# Side-chain replacements in a nanobody modelled against a WYL domain-containing protein

The target is a WYL domain-containing protein from Paenibacillaceae, possibly represented here by a single domain. The site consists mainly of strands, with adjoining loops and a short helical stretch. The binder is a 122-residue nanobody, numbered sequentially rather than by an antibody scheme. All structures and binding effects are computed, and none is measured.

Target sequence: MPDKYIGQVIQIIYQDAKGIITKRIIRVWKIVDGKAIAYDFDKKARRPFRVDRILAVRPVGNPYAS

Starting binder: QVQLQESGGGLVQAGGSLRLSCAVSGSVSSIRMTGWYRQAPGKQREFVASIRSGGSTRYRDSVKGRFTISRDNAKNTVYLQMNSLKPEDTAVYYCNAFLLRGGNFDDARYYWGQGTQVTVSS

Predicted structure:
């Protein structure tokens, strides 16, 4: 998770602790201690996302991932 | 377009070791992550370990220090070395792979092997 995404609305492919893989739309506020603190648009809540669980990232509207 | 075949399961006494293999074929250059999951009877499938195309690894907490995931790119094979096995490690172990076709975030594909049984006797 590069710092360049802080403040942006991005899509992620996220693998949770149970191994379930989902797509999320989030807005990253900060990255601290290996976690992205972000607003999760699907859950309508601020949530921590472990950076080591993010499988792919893109800005909204860009079809290509990094 | 990706095929996964697990091998290396079997019966082992507690404290023993096994090495699982996952042979990967097909469109392998698009794979971003290969991993292992397991499922015991009556339980949900659970994450065990994963390795990303860049080489970084991740483990379920209960297996850290006992299991090691690795990759041999020349053989397109991912391994799970399982040491200090315990009866609670008994499960069917599944290999999986995650890829983006053409790097397209909207074209994510997930592939699963058929599984290999690991039984740890006390």
């Amino acid at each position: 998770m590069p710092d360049k995404y802080i403040g942006q609305v991005i899509q992620i492919i996220y693998q949770d602790a149970k191994g379930i893989i989902t797509k999320r739309i989030i807005r990253v506020w900060k990255i601290v201690d290996g976690k992205a603190i972000a607003y999760d648009f699907d859950k309508k809540a601020r949530r921590p996302f472990r950076v080591d669980r993010i499988l792919a990232v893109r800005p909204v509207g860009n079809p290509y991932a990094s | 377009q990706v095929q996964l075949q697990e091998s290396g399961g079997g019966l082992v006494q507690a404290g023993g070791s096994l090495r699982l293999s996952c042979a990967v074929s097909g469109s392998v250059s698009s794979i971003r992550m290969t991993g292992w999951y397991r499922q015991a009877p009556g339980k949900q499938r659970e994450f065990v370990a994963s390795i990303r195309s860049g080489g970084s690894t991740r483990y379920r907490d209960s297996v850290k220090g006992r299991f090691t995931i690795s990759r041999d790119n020349a053989k397109n094979t991912v391994y799970l070395q399982m040491n200090s096995l315990k009866p609670e490690d008994t499960a069917v172990y599944y290999c999986n792979a995650f890829l983006l076709r053409g790097g397209n975030f909207d074209d994510a594909r997930y592939y699963w092997g058929q599984g290999t049984q690991v039984t740890v006797s006390s």

Initially, the binder's CDR3 lies against target I13, I21, L55 and the C-terminal tail, while CDR2 meets target D52 to I54. All replacements are in the binder. Each mutant is made from and compared with the baseline, the best design up to that point.

1. With V28→I and N104→I, predicted binding rises. Position 28 in CDR1 makes no stable target contact in either form. In CDR3, N104 only grazes target P63 and Y64, whereas isoleucine packs against Y64, plausibly because a nonpolar side chain suits the ring. Binder R32 and F47 also gain contacts, and neither replacement is tested alone. Both enter the baseline.

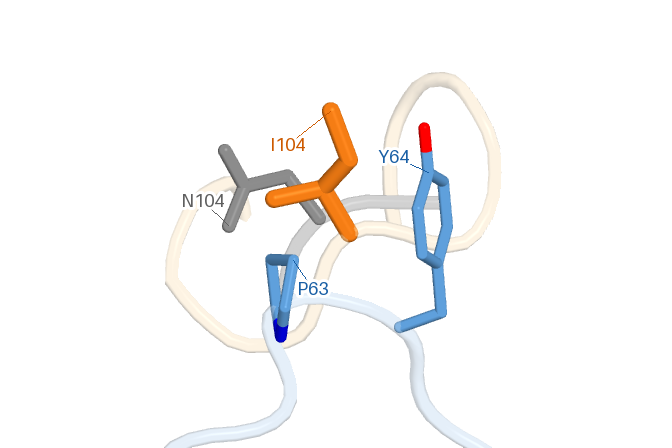
N104→I near target P63 and Y64, with the old side chain gray, the new one orange and target residues blue. Each close-up shows one of several predicted models, with close polar atoms joined by dashes; the text follows the consensus of the predictions, so the two can differ.

2. S50→V with F105→L sharply worsens predicted affinity, and no reliable complex emerges. S50 in CDR2 only brushes target Q15, but F105 in CDR3 nestles among target Q11, I12, I13, K23, A56, V57, R58 and A65. Leucine may fill this pocket poorly, although valine could contribute. The baseline stands.

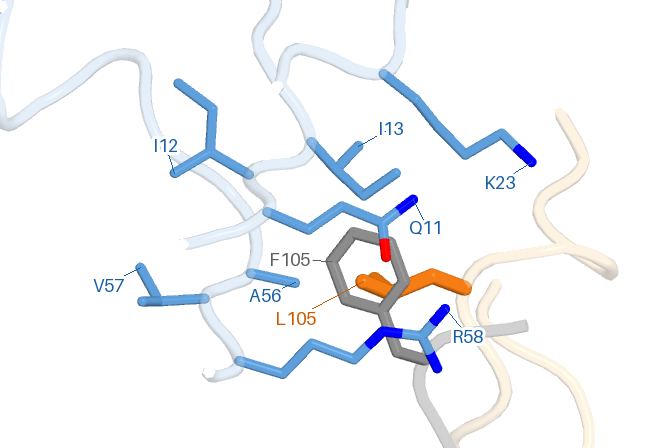
F105→L with target Q11 to I13, K23 and A56 to R58.

3. With R58→K and F98→G in place, the binder is predicted to fall far short of the baseline and has no dependable placement. Binder R58 in CDR2 lies against target Q15 and R53 and hydrogen-bonds to the D16 backbone, while F98 in CDR3 covers target I13 and L55. Lysine offers fewer hydrogen-bond donors and glycine removes the ring, so either could be responsible. Neither is kept.

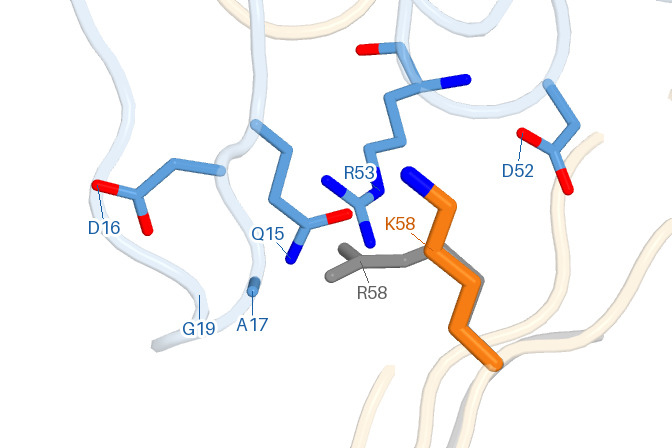
Binder R58→K, overlaid on the baseline pose, near target Q15, D16, D52 and R53.

4. Introduced together, M33→Y and R52→D have little net effect on modelled binding. In CDR2, aspartate loses the arginine's hydrogen bonds to the target D52 and I54 backbone, along with its packing. In CDR1, tyrosine replaces a lightly touching methionine, bonds to that same I54 backbone and packs on target L55. One change may offset the other. The baseline is unchanged.

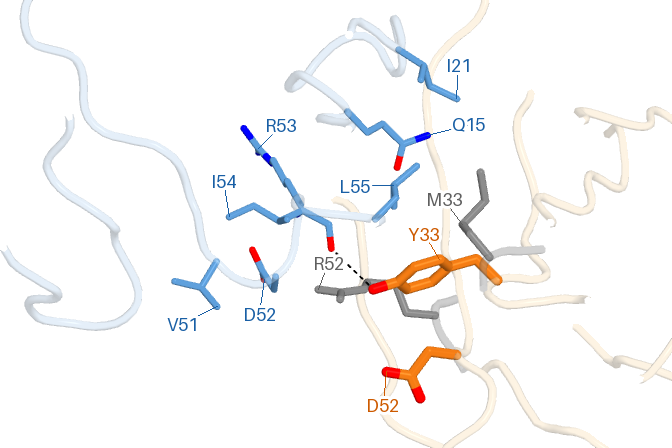
Binder R52→D and M33→Y with target Q15, I21 and V51 to L55.

5. For F105→Y alone, the computed result is a large loss, with no credible binding mode. Tyrosine adds only a hydroxyl to the ring enclosed by target I13, A56, V57 and their neighbours. The pocket probably lacks room or a suitable partner for that group. F105 stays.

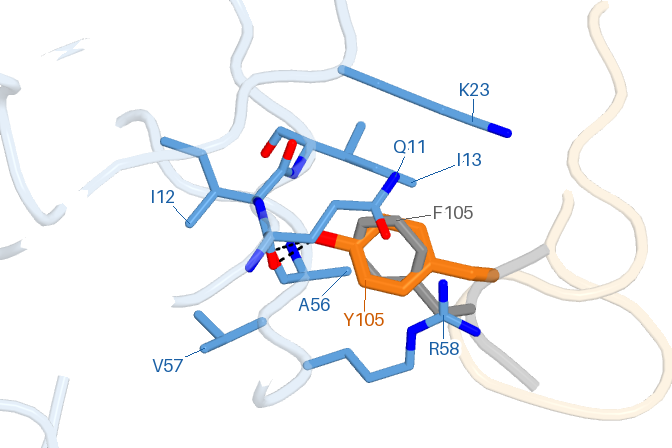
F105→Y beside target Q11 to I13, K23 and A56 to R58.

6. R52→Q with F105→Y is predicted to reduce binding greatly, leaving the binder's position unresolved. Glutamine is shorter than the arginine that reaches the target D52 and I54 backbone. Its effect cannot be read, because F105→Y already causes such a loss alone. The pair is discarded.

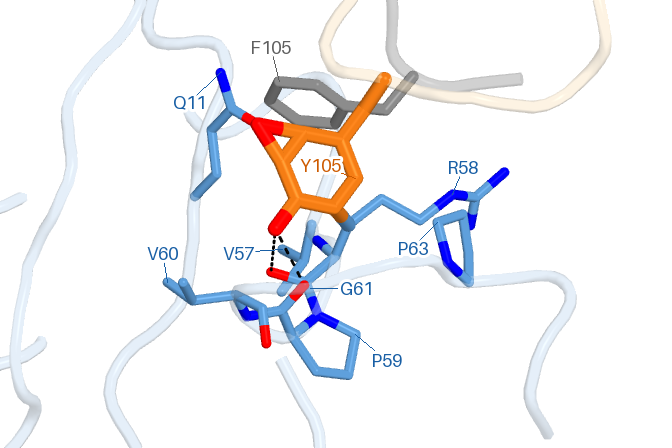
F105→Y with target Q11, V57 to G61 and P63.

7. With S50→M and L100→F, modelled binding drops steeply. Phenylalanine in CDR3 packs against target I13, A56 and A65, which leucine only skims, while methionine lightly touches target Q15, D52 and L55. However, binder R32 loses its bond to the target L55 backbone, and binder R52 its packing on target D52. The added bulk may disturb the fit, but the contacts do not explain so large a drop. Neither is retained.

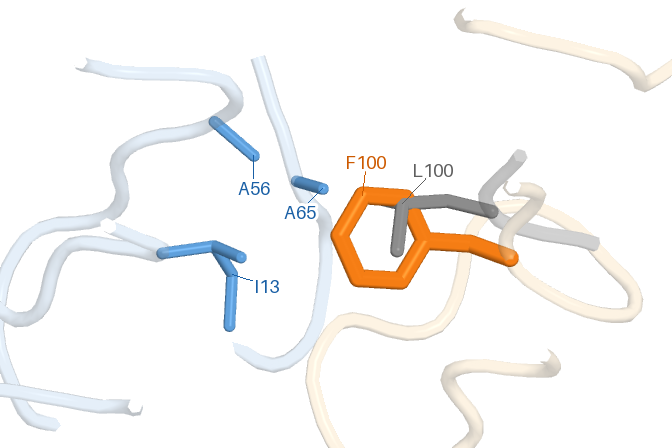
L100→F beside target I13, A56 and A65.

8. M33→N with F105→L leaves predicted affinity much worse and the complex uncertain. M33 makes only glancing contact with target Q15, I21 and L55. The pocket-filling ring is therefore the likelier loss, as in mutant 2, although leucine is not tested alone. The baseline remains.

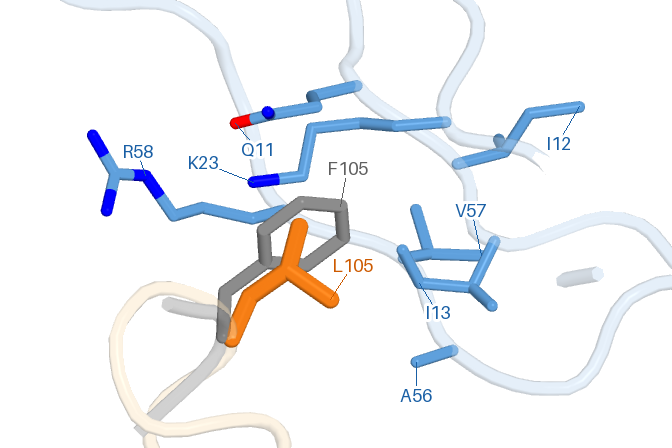
F105→L among target Q11 to I13, K23 and A56 to R58.

9. Carrying F98→Y and G103→M, the binder greatly underperforms the baseline in the model, with no convincing pose. F98 rests on target I13 and L55, and G103 in CDR3 forms a backbone-to-backbone hydrogen bond with target A65. A side chain at 103 could hinder this close approach, but the two effects are not separated. The mutant is set aside.

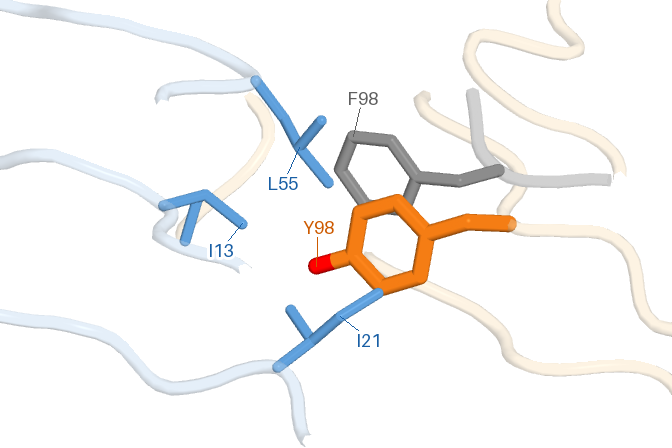
F98→Y near target I13, I21 and L55.

10. Y59→S with F98→Y improves predicted binding. Position 59 in CDR2 has no lasting target contact before or after. Y98 keeps the packing on target I13 and L55 and extends it to I21, and binder L100 now packs on I13. The wider hydrophobic coverage may explain the gain, and tyrosine's acceptance here points to G103→M as the problem in mutant 9. Both replacements join the baseline.

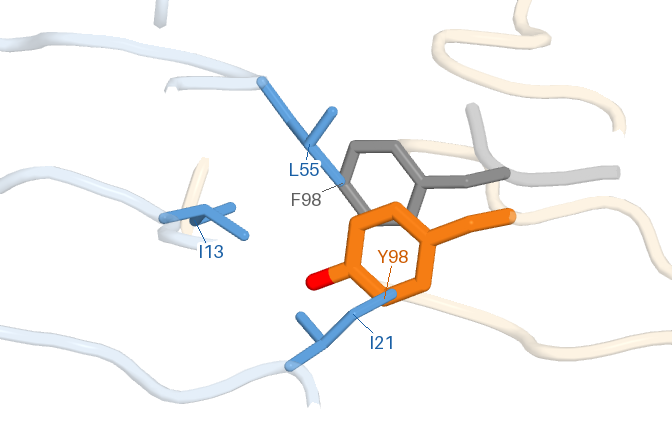
F98→Y against target I13, I21 and L55.

11. For R32→E with the reversion Y98→F, the prediction is a major loss, without a trustworthy complex. R32 in CDR1 hydrogen-bonds to the backbone of target L55 and S66, and glutamate cannot donate such bonds. Phenylalanine served at 98 in earlier baselines, making glutamate the stronger suspect. Neither is adopted.

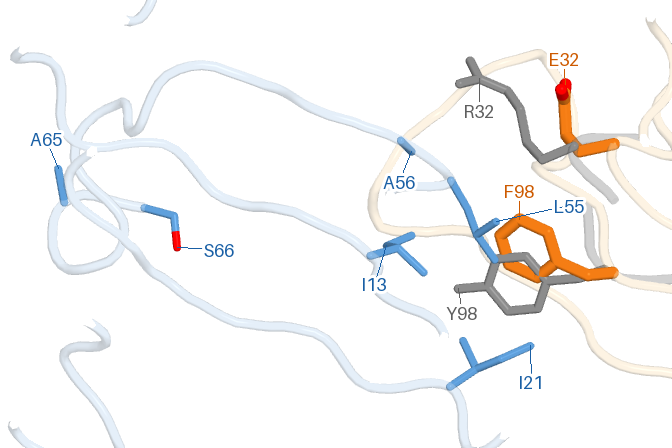
Y98→F and R32→E with target I13, I21, L55, A56, A65 and S66.

12. S50→N with F105→H is expected to reduce binding markedly, and the binder finds no settled position. Baseline S50 now hydrogen-bonds to target Q15, an arrangement asparagine might upset. Histidine is aromatic but smaller and more polar than phenylalanine, probably a poor match for the pocket's nonpolar surfaces. The baseline is retained.

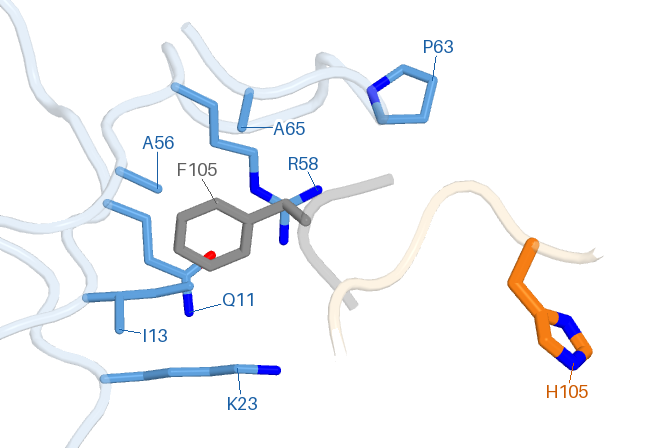
F105→H, overlaid on the baseline pose, near target I13, K23, A56, R58 and P63.

13. With M33→K and L100→N, computed binding falls severely and no pose is well supported. M33 packs on target L55, and L100 on target I13. Both replacements bring polar groups to hydrophobic surface, a plausible cost that cannot be assigned to either individually. Both are dropped.

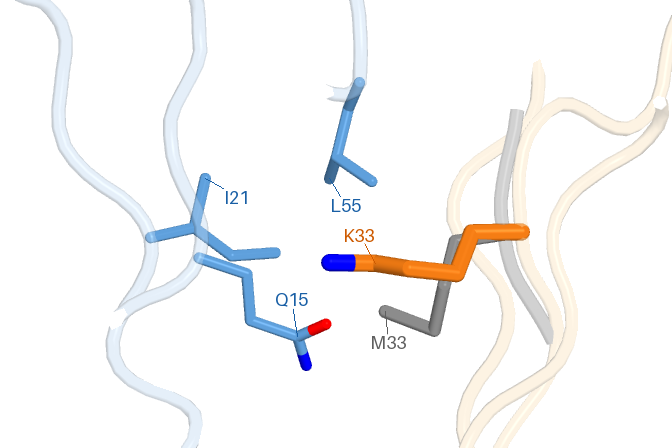
M33→K, overlaid on the baseline pose, with target Q15, I21 and L55.

14. R32→E alone makes predicted affinity far worse, again without a reliable complex. This replacement is thus sufficient to account for mutant 11. The likely cause is that a carboxylate cannot reproduce arginine's hydrogen bonds to the target L55 and S66 backbone. R32 stays.

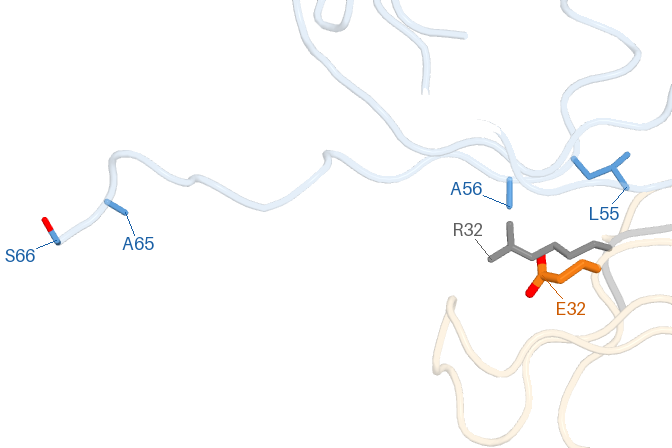
R32→E near target L55, A56, A65 and S66.

15. With Y110→Q in place, the binder is predicted to outperform the baseline. The CDR3 tyrosine packs on target I21, whereas glutamine makes no persistent contact. The contacts do not explain the gain, though binder Y98 also covers I21 and may make the second ring dispensable. Q110 is carried forward.

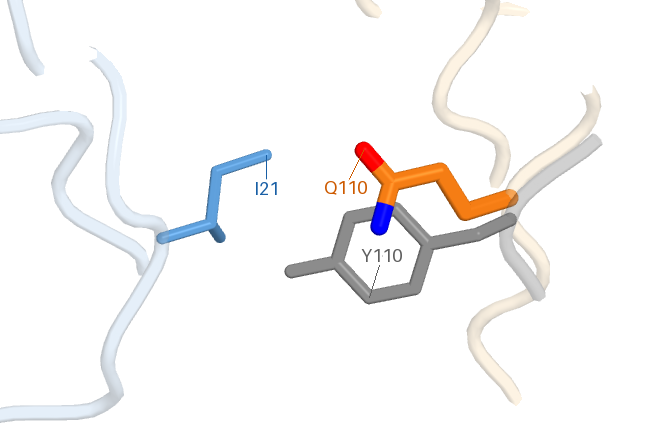
Y110→Q beside target I21.

16. Y98→L with F105→Y strongly impairs modelled binding. Leucine keeps contact with target I21 but loses I13 and L55. Y105 packs only on target A56, V57 and R58, giving up the Q11 to I13 side of the pocket, K23, A65 and the backbone bond to P63. This supports a poor fit for tyrosine, while leucine's share remains unknown. The baseline holds.

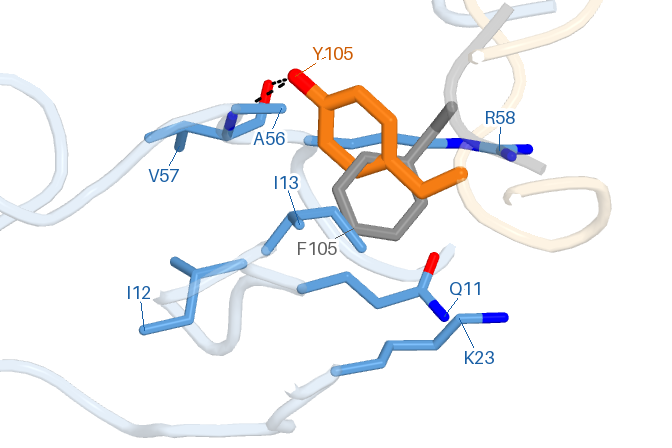
F105→Y with target Q11 to I13, K23 and A56 to R58.

17. For R52→T with the reversion I104→N, the computed outcome is a large loss. Threonine forfeits the arginine's bonds to the target V51 and I54 backbone, and asparagine gives up packing on target Y64. New hydrogen bonds from binder S56 to target D52 apparently do not compensate. Unlike mutant 4, this one has no Y33 to take over the I54 bond. Neither change is kept.

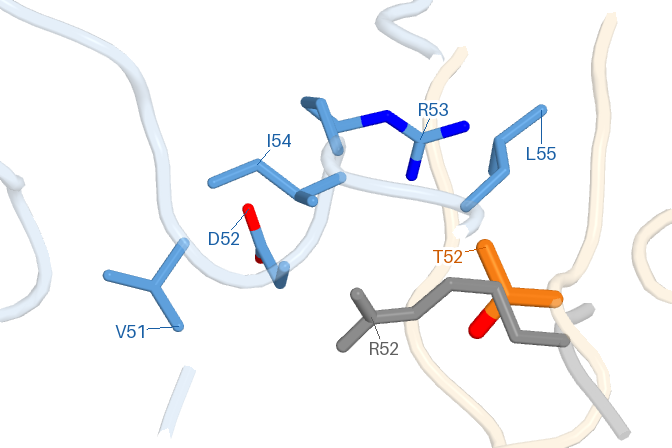
Binder R52→T beside target V51 to L55.

18. R52→H with F105→D is predicted to weaken binding greatly, and the complex is poorly defined. Histidine lacks arginine's reach toward the target V51 and I54 backbone. Aspartate removes the ring and would place a charge beside target I13 and A56, probably unfavorable despite the nearby target K23 and R58. The pair is rejected.

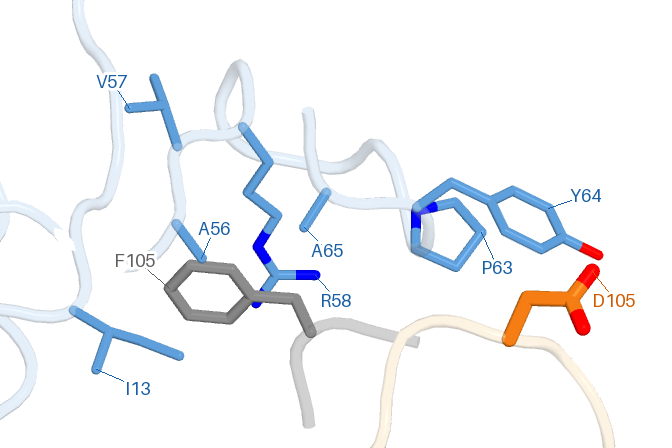
F105→D, overlaid on the baseline pose, with target I13, A56 to R58 and P63 to A65.

19. With F105→Y and D106→G, modelled binding drops heavily and no dependable pose remains. Glycine removes the salt bridges from D106 in CDR3 to target K23 and R58. Since tyrosine at 105 is harmful by itself in mutant 5, the value of those bridges is undetermined. The baseline is unchanged.

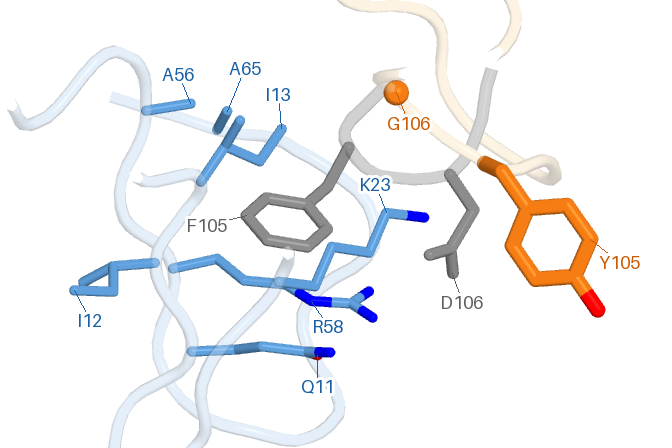
F105→Y and D106→G, overlaid on the baseline pose, near target I13, K23, A56 and R58.

The best design overall is mutant 15, carrying V28→I, Y59→S, F98→Y, N104→I and Y110→Q. It is predicted to bind far better than the starting nanobody, and its interface is modelled with confidence.

Final binder: QVQLQESGGGLVQAGGSLRLSCAVSGSISSIRMTGWYRQAPGKQREFVASIRSGGSTRSRDSVKGRFTISRDNAKNTVYLQMNSLKPEDTAVYYCNAYLLRGGIFDDARQYWGQGTQVTVSS

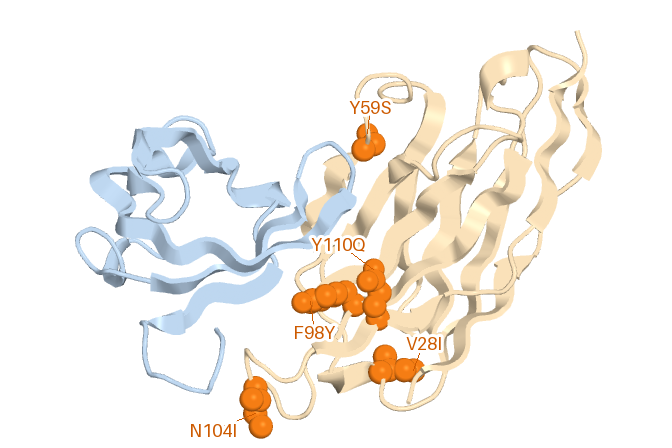
The final complex, with the target pale blue, the binder pale orange and side chains that differ from the start as orange spheres.

Against this target, the predictions most clearly favor phenylalanine at binder position 105, in the pocket around target I13, K23, A56 and R58, and arginine at 32, bonding to the target L55 and S66 backbone. They also favor nonpolar coverage of target I13, I21 and L55 by binder Y98, L100 and M33, and isoleucine at 104 against target Y64, although these preferences rest on paired replacements. Glutamine is preferred to tyrosine at 110.

The favored design retains a long hydrogen-bond donor at 52, though aspartate is tolerated alongside Y33. It also keeps a small serine at 50 and arginine at 58 by target Q15, glycine at 103 against the target tail, and an acid at 106 facing target K23 and R58. None of these is tested in isolation.

The predictions argue most directly against tyrosine at 105 and glutamate at 32. Every other replacement tried at 105 also accompanies a large predicted loss, as does added bulk at 50, 100 or 103.